# Reading an antibody interface on a phosphopantetheine attachment site domain

The surface our antibody Fv covers is largely helical, with exposed hydrophobic side chains bordered by acidic ones. It belongs to a phosphopantetheine attachment site domain protein from Micromonosporaceae.

Target: MTTTTRTEIEIADWLTERVAYYLETPAEGVDRSAQLSDLGFDSVYAMTLSGDIEEWLNIEIDATVAWDHPTVLALAGYLHERLTGG

Starting design: VH: EVQLEESGGGLVTPGGSLRLSCAASGYTYIFLLESWVRQTPEKRLEWVAFILHPSGRKSYPDTVKGRFTISRDDAKNTLYLQMSSLQSEDTAMYYCTRLDGTGLQYWGRGTTLTVSS VL: QAVVTQESALTTSPGETVTLTCRSSTGAVLDRLVVNWVQEKPDHLFTGLIGATSNRIAGVPVRFSGSLIGGKAALTITGAQTEDEAIYFCALIDHKYPVFGGGTKLTVL

Backbone model:
């Protein structure tokens, strides 16, 4: 059980860095509103991103999270809700 | 081509310890998952450890948790499996594997561990 | 915990098309999972064939293809050859742990 004060903006920034890492592009080149699949983010990267999130935030999430919340901004919002209870 | 070569297998008595190594060569791709998989004498495949990258998150099944440790030496491009408190049920052929960014999985040739009195 | 089920054995003839399947106890196998196919030949030689459902490893003959059919992962061998006699494992991989099927023994007579 982990309590965190991370903001939605901090989560979005962190996700942006990770997506940039997987796509081998600068972080400022990641369109946070674009569908991750349109950026070239596939099932292998979604799998590893899910593990990255669990390790960073110490929560359990489904492997489907990047499809259910398919933009950096949507995913950040979802994760922030998970950490704050709603 | 990624080529993986395991070493360090052998004969160990129950309660013993052993470290397996897996040297990789020909590697130019981002790799996202590294693992140790064993094939038992009954021909079943079982994972025994893995690391996700870049997070470094490690996972183990309950059957080996607390006894086995996966680790990596980036400078040597080598994956390790440190095993302790070995039991006869750990007798198997041990393989290292890698999953690259395109989802392709590469296997080594394996190294044999026998745990016997 | 998921159980991955494969046919235990299949028999085919040279030149025939055969399809091996891989089913998960937790539901349909969708492209959200990483699906790999691995061939085992004597002596204990494992070779990756297909990753991410349909990506063929370099050097794997084009007669091997991977797909999703009816909620299952499928490995299809189009024009089977005698050297394709082997055991074929599927693996379903996610961020928590990989799960292997029990393997399908393919006999080519």
């Amino acid at each position: 059980m982990t309590t965190t004060t991370r903001t939605e903006i901090e989560i979005a920034d962190w996700l942006t860095e990770r997506v940039a890492y997987y796509l081998e592009t600068p972080a400022e080149g990641v369109d946070r509103s674009a569908q991750l699949s349109d950026l070239g983010f596939d099932s292998v990267y979604a799998m590893t991103l899910s593990g990255d999130i669990e390790e960073w935030l110490n929560i359990e999430i489904d492997a489907t999270v990047a499809w259910d919340h398919p933009t950096v901004l949507a995913l950040a919002g979802y994760l922030h809700e998970r950490l704050t209870g709603g | 081509e990624v080529q993986l070569e395991e070493s360090g297998g052998g004969l160990v008595t129950p309660g013993g310890s052993l470290r397996l190594s897996c040297a990789a060569s020909g590697y130019t791709y981002i790799f996202l998952l590294e693992s140790w998989v064993r094939q038992t004498p009954e021909k079943r495949l079982e994972w025994v450890a893995f690391i996700l990258h870049p997070s470094g998150r490690k996972s183990y099944p309950d059957t080996v948790k607390g006894r086995f440790t996966i680790s990596r030496d980036d400078a040597k491009n080598t994956l390790y499996l440190q095993m302790s408190s070995l039991q006869s049920e750990d007798t198997a052929m041990y393989y290292c594997t890698r999953l690259d960014g395109t989802g392709l999985q590469y296997w080594g040739r394996g190294t044999t561990l026998t745990v016997s009195s | 915990q998921a159980v991955v089920t494969q046919e235990s054995a299949l028999t085919t003839s040279p030149g025939e098309t055969v399809t091996l399947t891989c089913r998960s106890s937790t539901g349909a196998v969708l492209d959200r999972l990483v699906v790999n196919w691995v061939q085992e030949k004597p002596d204990h030689l494992f070779t990756g064939l297909i990753g991410a459902t349909s990506n063929r490893i370099a050097g794997v003959p084009v007669r091997f293809s991977g797909s999703l059919i009816g909620g299952k992962a499928a490995l299809t061998i189009t024009g089977a050859q005698t050297e394709d006699e082997a055991i074929y494992f599927c693996a379903l991989i996610d961020h928590k742990y990989p799960v292997f099927g029990g393997g399908t023994k393919l006999t080519v007579l």

The binder's heavy and light chain residues carry the prefixes H: and L:, and unprefixed residues are the target's. Numbering is sequential along each chain rather than by an antibody scheme. The covered surface includes Tyr21, Tyr22 and Glu24, the helical stretch from Ser43 to Glu55, and Ile61 to Trp67.

All structures and binding changes here are computed, not measured in the lab. Each variant is built on, and compared with, the best design so far, called the template.

## 1. H:Ile30 and L:Arg32

Problem: How do H:Ile30 to Arg (CDR-H1) and L:Arg32 to Lys (CDR-L1) alter the interaction?

Solution: The predicted interaction is enhanced, and this variant becomes the template. H:Ile30 merely lies against Glu24, whereas arginine forms a salt bridge with it and hydrogen bonds to the Tyr21 and Tyr22 backbone. L:Lys32 keeps the contacts with Thr64 and Trp67. The new polar bonds are a plausible cause, though neither replacement is tested alone.

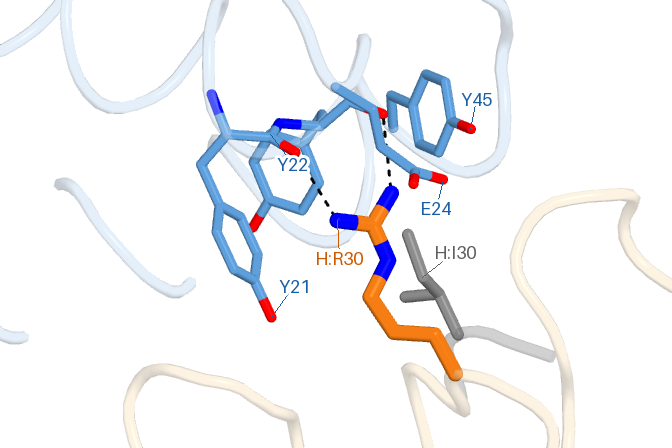
H:Ile30 to Arg near Tyr21, Tyr22 and Glu24, with the old side chain gray, the new one orange and the target blue. Here and below, any dashes link polar atoms that lie close in one sampled model; a bond that most other predictions lack is treated as absent in the text.

## 2. H:Pro54

Problem: What is the expected effect of H:Pro54 to Ala, in CDR-H2?

Solution: It is expected to enhance binding, and we carry it forward. Alanine keeps Tyr21 but gives up Tyr22, while H:Leu52 gains Gly51 and H:Ser55 hydrogen bonds to Asp52. Removing the rigid ring may let the loop settle against the helix.

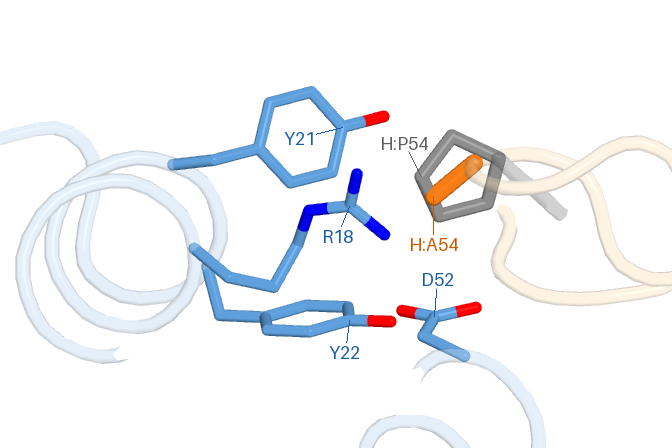
H:Pro54 to Ala beside Tyr21 and Tyr22.

## 3. H:Leu32 and H:Gly103

Problem: Do H:Leu32 to Arg (CDR-H1) and H:Gly103 to Asn (CDR-H3) weaken or strengthen the association?

Solution: They greatly weaken the modelled association, so the template stays. Leucine nestles among Tyr22, Val44, Tyr45 and Thr48. Arginine gains a salt bridge with Asp42 but loses Tyr22 and Thr48, and the binder shifts. H:Asn103 makes no lasting contact. A charge probably suits this largely hydrophobic patch poorly.

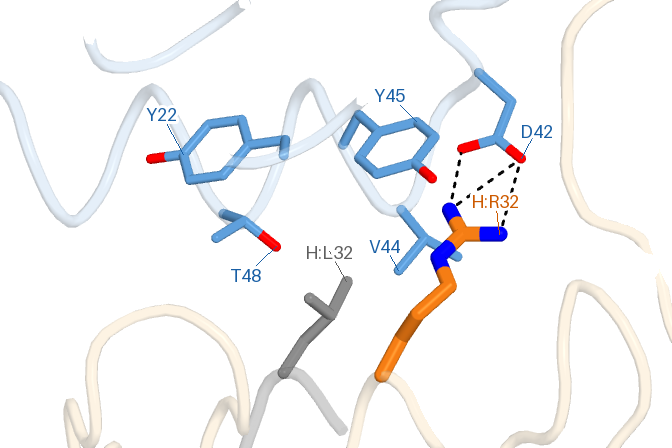
H:Leu32 to Arg among Tyr22, Asp42, Val44, Tyr45 and Thr48.

## 4. H:Ala54 and L:Val34

Problem: How do H:Ala54 to Tyr and L:Val34 to Ile (CDR-L1) compare with the template?

Solution: The variant probably underperforms it and is dropped. Tyrosine keeps Tyr21, reaches Arg18 and hydrogen bonds to Glu17, while isoleucine touches Val44 and Met47 as valine does. Added bulk may hinder the fit, but the contacts give no clear explanation.

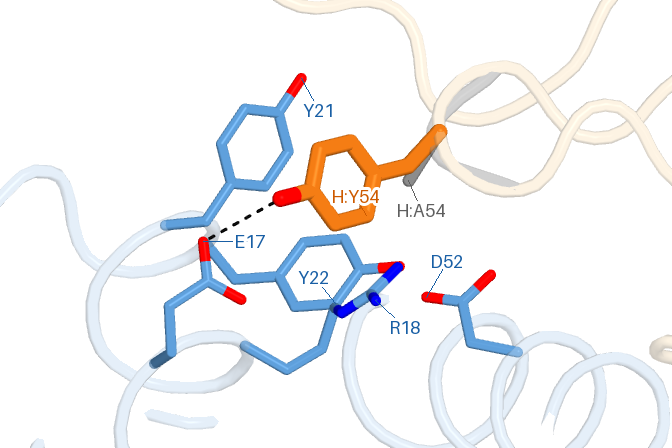
H:Ala54 to Tyr near Glu17, Arg18 and Tyr21.

## 5. H:Arg30, H:Leu32 and H:Leu52

Problem: Is binding better or worse with H:Arg30 to Ile, H:Leu32 to Tyr and H:Leu52 to Lys?

Solution: Far worse, by prediction, and the template stands. No reliable bound arrangement emerges, so we can only infer causes. Isoleucine cannot pair with Glu24, tyrosine may crowd the patch around Tyr22 and Tyr45, and lysine puts a charge where leucine meets Gly51.

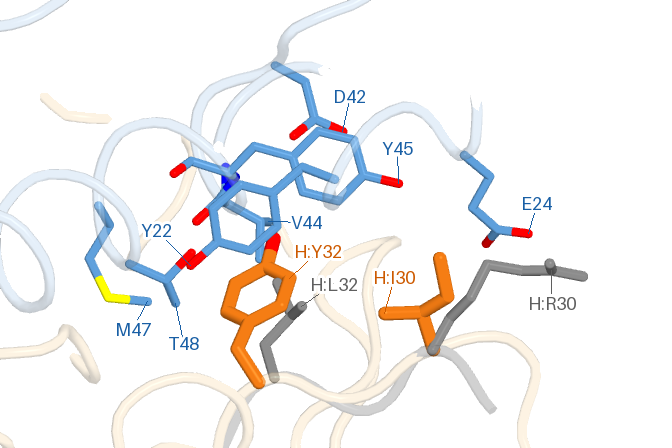
H:Leu32 to Tyr and H:Arg30 to Ile, laid onto the earlier pose near Tyr22, Glu24 and Tyr45.

## 6. H:Ala54 and H:Ser55

Problem: How do H:Ala54 to Lys and H:Ser55 to Tyr, both in CDR-H2, alter the interaction?

Solution: The computed interaction is sharply diminished, and we keep neither. Lysine still touches Tyr21, but tyrosine trades serine's Asp52 hydrogen bond and Glu55 contact for Arg18. H:Leu32 also loses Tyr22 and Tyr45, suggesting that the larger pair disturbs its neighbours' fit.

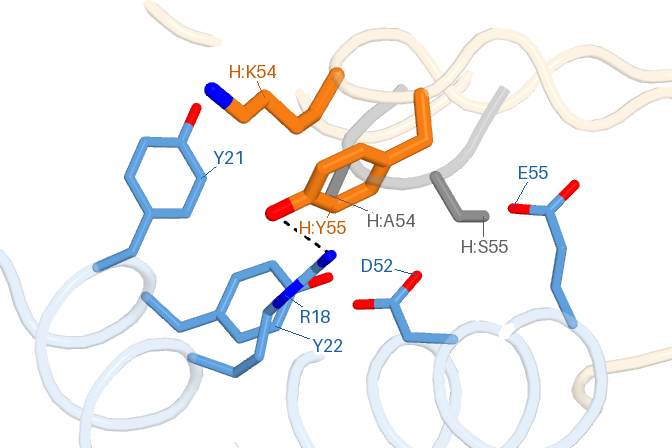
H:Ser55 to Tyr and H:Ala54 to Lys near Arg18, Tyr21 and Asp52.

## 7. H:Leu52, H:Ala54 and H:Arg57

Problem: What should we expect from H:Leu52 to Met, H:Ala54 to Leu and H:Arg57 to Leu, all in CDR-H2?

Solution: Binding is expected to diminish greatly, leaving the template in place. Methionine meets Thr48 instead of Gly51, and H:Leu54 adds Arg18. H:Leu57 touches only Gly51, forfeiting Glu55 and the Glu54 salt bridge. Leaving these acids without a polar partner here may contribute.

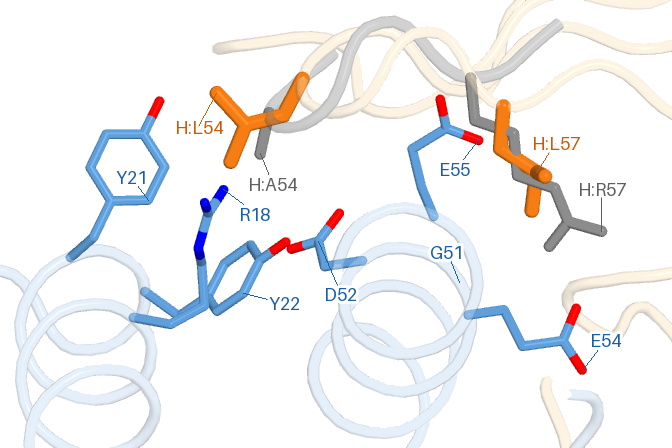
H:Ala54 to Leu and H:Arg57 to Leu near Arg18, Tyr21, Glu54 and Glu55.

## 8. H:Asp100

Problem: Does H:Asp100 to Phe, in CDR-H3, weaken or strengthen the association?

Solution: It does neither appreciably in the model, and we keep aspartate. Both side chains only graze Val44, so the ring presumably finds little to bury. The H:Arg30 salt bridge also disappears, a caution against crediting that bond alone.

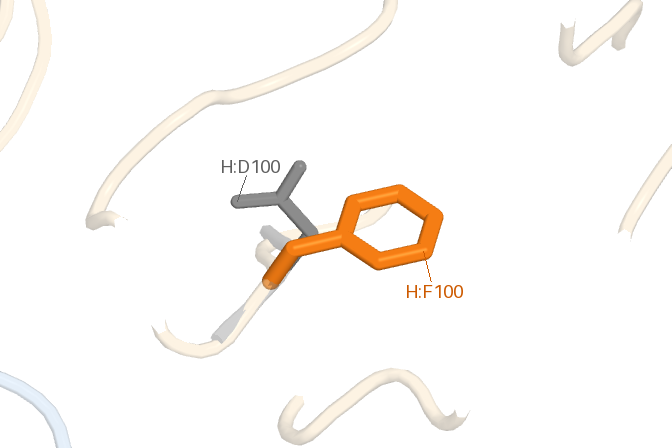
H:Asp100 to Phe, with no target residue close enough to be drawn.

## 9. L:Val34

Problem: How does L:Val34 to His compare with the template?

Solution: It probably underperforms by a wide margin, so valine stays. Histidine leaves Val44 and Met47 for Ser43 and Trp67, and the heavy chain loses several contacts, although L:His95 gains hydrogen bonds. A compact hydrophobic side chain seems to suit those two nonpolar residues better.

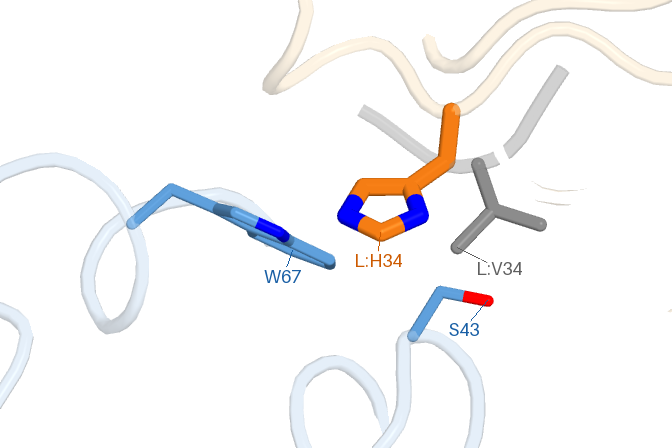
L:Val34 to His beside Ser43 and Trp67, with the old binder laid onto the new pose.

## 10. H:Leu52 and L:His95

Problem: Do H:Leu52 to Asn and L:His95 to Gln (CDR-L3) leave binding better or worse?

Solution: Predicted binding is much worse, and both are discarded. Glutamine preserves the hydrogen bonds to Glu54 and the Ile61 backbone but fits less closely against Glu54 and Asp62. Asparagine bonds to Asp52, while H:Ser55 loses close contact with Asp52 and Glu55. Hydrogen bonds apparently cannot make up for a looser fit.

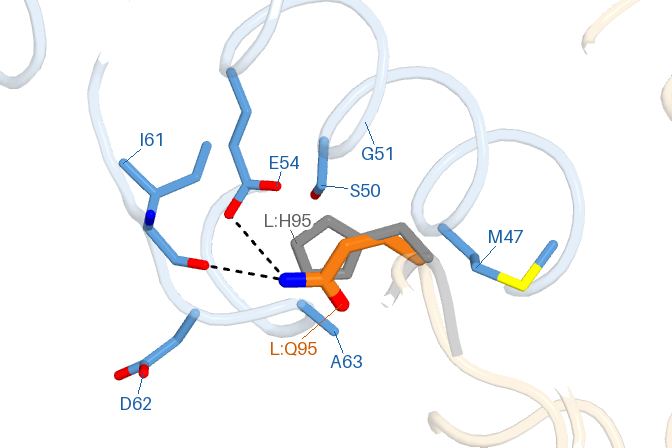
L:His95 to Gln among Met47, Glu54, Ile61 and Asp62.

## 11. L:Ile93 and L:Tyr97

Problem: How do L:Ile93 to Gln and L:Tyr97 to Ala, both in CDR-L3, alter the interaction?

Solution: The modelled interaction is enhanced, giving a new template. Glutamine rests against Met47, which isoleucine only brushes in the template. Position 97 has no steady target contact either way, so any contribution from it is probably indirect, through loop shape.

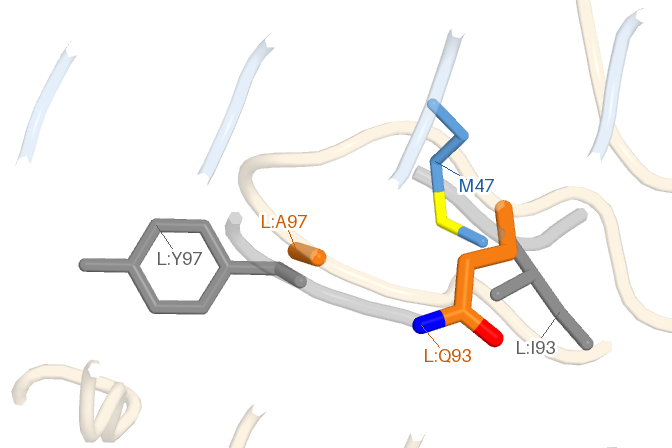
L:Ile93 to Gln and L:Tyr97 to Ala, shown with Met47.

## 12. H:Arg57, H:Gly101 and L:Pro98

Problem: What is the expected effect of H:Arg57 to Tyr, H:Gly101 to Pro (CDR-H3) and L:Pro98 to Ala (CDR-L3)?

Solution: They are expected to enhance binding, and all three enter the template. Tyrosine covers Gly51, Glu54 and Glu55 as arginine does, with a hydrogen bond to Glu54 replacing the salt bridge. Proline settles against Tyr45 and may stiffen its loop, while position 98 stays off the target. We cannot apportion credit, but position 57 seems not to need a charge.

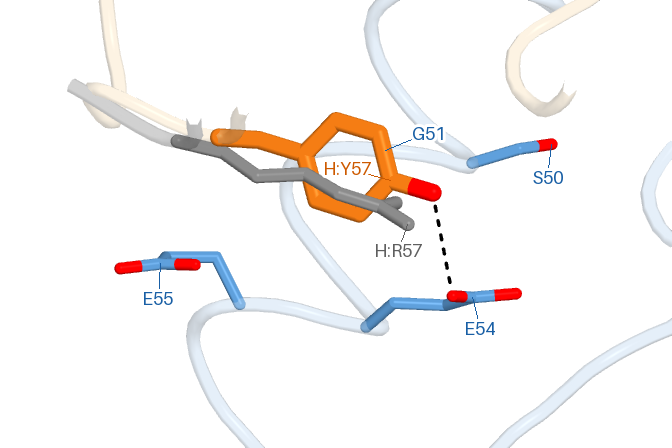
H:Arg57 to Tyr beside Gly51, Glu54 and Glu55.

## 13. H:Gly56, H:Leu99 and L:Val34

Problem: Do H:Gly56 to Asp (CDR-H2), H:Leu99 to Pro (CDR-H3) and L:Val34 to Phe weaken or strengthen the association?

Solution: They weaken the predicted association severely and are dropped. Aspartate finds no partner and may be repelled by Glu55, while proline meets Val44. Phenylalanine reaches Ala63 and Thr64 but, like histidine earlier, abandons Val44, perhaps because a ring is too large here.

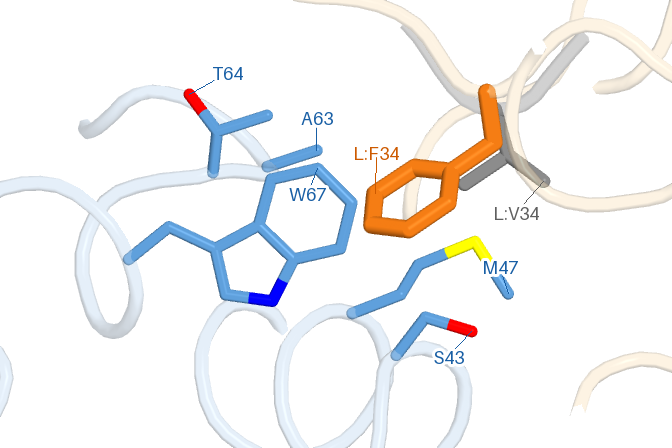
L:Val34 to Phe near Met47, Ala63 and Thr64, with the old binder laid onto the new pose.

## 14. H:Ser55 and L:Asp94

Problem: How do H:Ser55 to Thr and L:Asp94 to Glu (CDR-L3) compare with the template?

Solution: The variant probably falls far short, so the template holds. Threonine keeps Asp52 and Glu55, and glutamate keeps Ala63, so their own contacts do not explain the drop. One clue is that L:His95 loses close contact with Ile61 and L:Lys96 its hydrogen bond to that backbone.

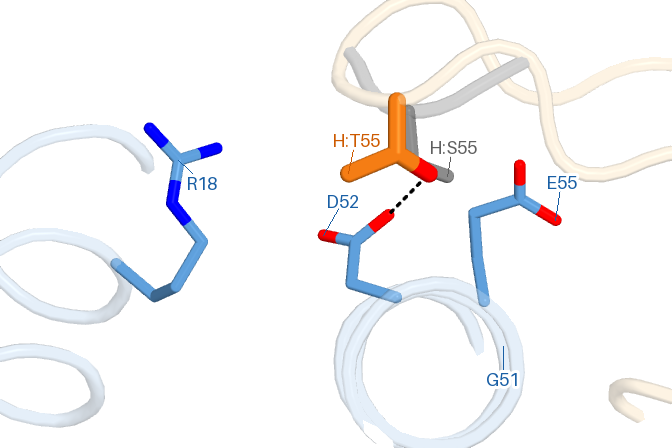
H:Ser55 to Thr beside Asp52 and Glu55.

## 15. H:Ser55

Problem: Does H:Ser55 to Arg leave binding better or worse?

Solution: Worse, in the computation, and serine stays. Arginine touches Trp14 and Asp52 but forms no salt bridge, and it loses the Asp52 hydrogen bond and Glu55 contact. Even beside acids, a well-placed small hydroxyl seems more useful than a long cation.

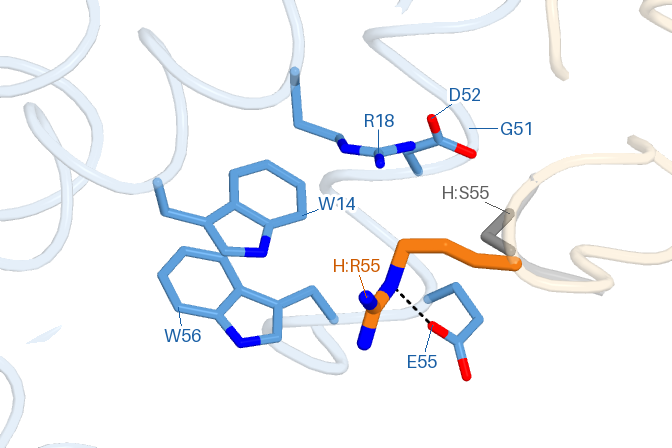
H:Ser55 to Arg near Trp14, Asp52 and Glu55.

## 16. H:Leu32 and L:His95

Problem: How do H:Leu32 to Trp and L:His95 to Arg alter the interaction?

Solution: The predicted interaction is greatly diminished, and neither is retained. The model finds no trustworthy placement. Leucine fits against Tyr22, Tyr45 and Thr48, and histidine sits among Met47, Ser50, Gly51, Glu54, Ile61 and Ala63. Either larger side chain could overfill its site.

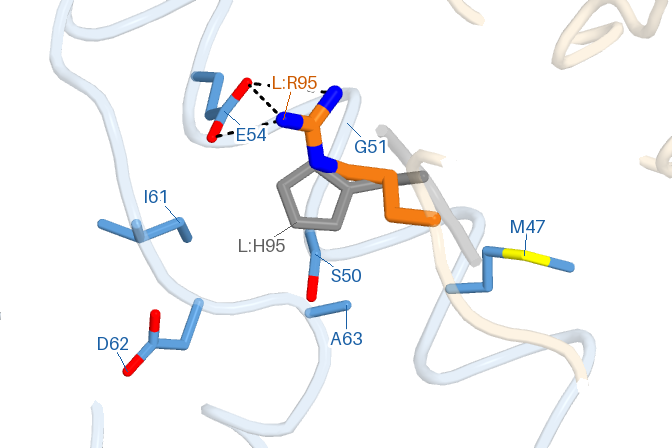
L:His95 to Arg among Met47, Ser50, Glu54 and Ile61.

## 17. L:Lys96

Problem: What is the expected effect of L:Lys96 to Trp, in CDR-L3?

Solution: It is expected to diminish binding drastically, so lysine stays. Again no dependable complex emerges. Lysine forms a salt bridge with Glu54 and a hydrogen bond to the Ile61 backbone, a pairing that a bulky, uncharged indole is unlikely to reproduce.

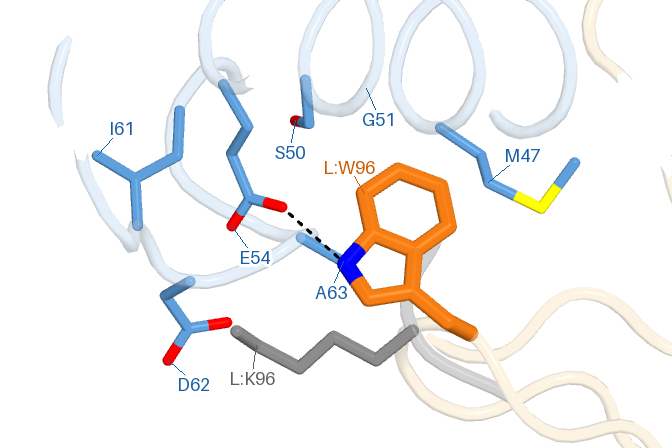
L:Lys96 to Trp near Glu54 and Ile61.

## What this target wants from a binder

The best design is variant 12, which also carries the replacements from variants 1, 2 and 11. Its interface is modelled with confidence, and its predicted binding is far better than the starting design's.

Final design: VH: EVQLEESGGGLVTPGGSLRLSCAASGYTYRFLLESWVRQTPEKRLEWVAFILHASGYKSYPDTVKGRFTISRDDAKNTLYLQMSSLQSEDTAMYYCTRLDPTGLQYWGRGTTLTVSS VL: QAVVTQESALTTSPGETVTLTCRSSTGAVLDKLVVNWVQEKPDHLFTGLIGATSNRIAGVPVRFSGSLIGGKAALTITGAQTEDEAIYFCALQDHKAAVFGGGTKLTVL

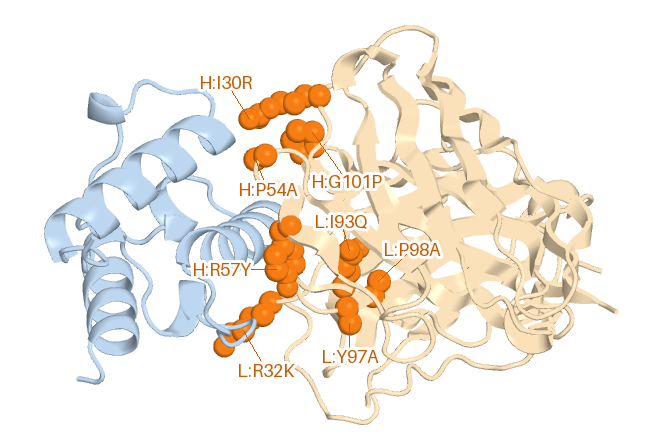
The whole final complex, with the target pale blue, the binder pale orange and side chains that differ from the start as orange spheres.

At the hydrophobic centre, the predictions favor modestly sized nonpolar side chains: H:Leu32 against Tyr22, Tyr45 and Thr48, L:Val34 against Val44 and Met47, and H:Leu52 against Thr48 and Gly51. H:Pro101 on Tyr45 and L:Gln93 on Met47 accompany gains, though neither is tested alone.

Along the acidic border, they favor well-placed hydrogen bond donors: H:Arg30 by Glu24 and the neighbouring backbone, H:Ser55 at Asp52, and H:Tyr57, L:His95 and L:Lys96 around Glu54. The last two also hold the Ile61 backbone. Beside Tyr21, they favor a small alanine at H:54.

They disfavor rings at L:34, removing the lysine at L:96, and enlarging H:32, H:54 or H:55, although much of this evidence comes from combined replacements. An extra salt bridge or hydrogen bond is unlikely to help if it costs the existing fit.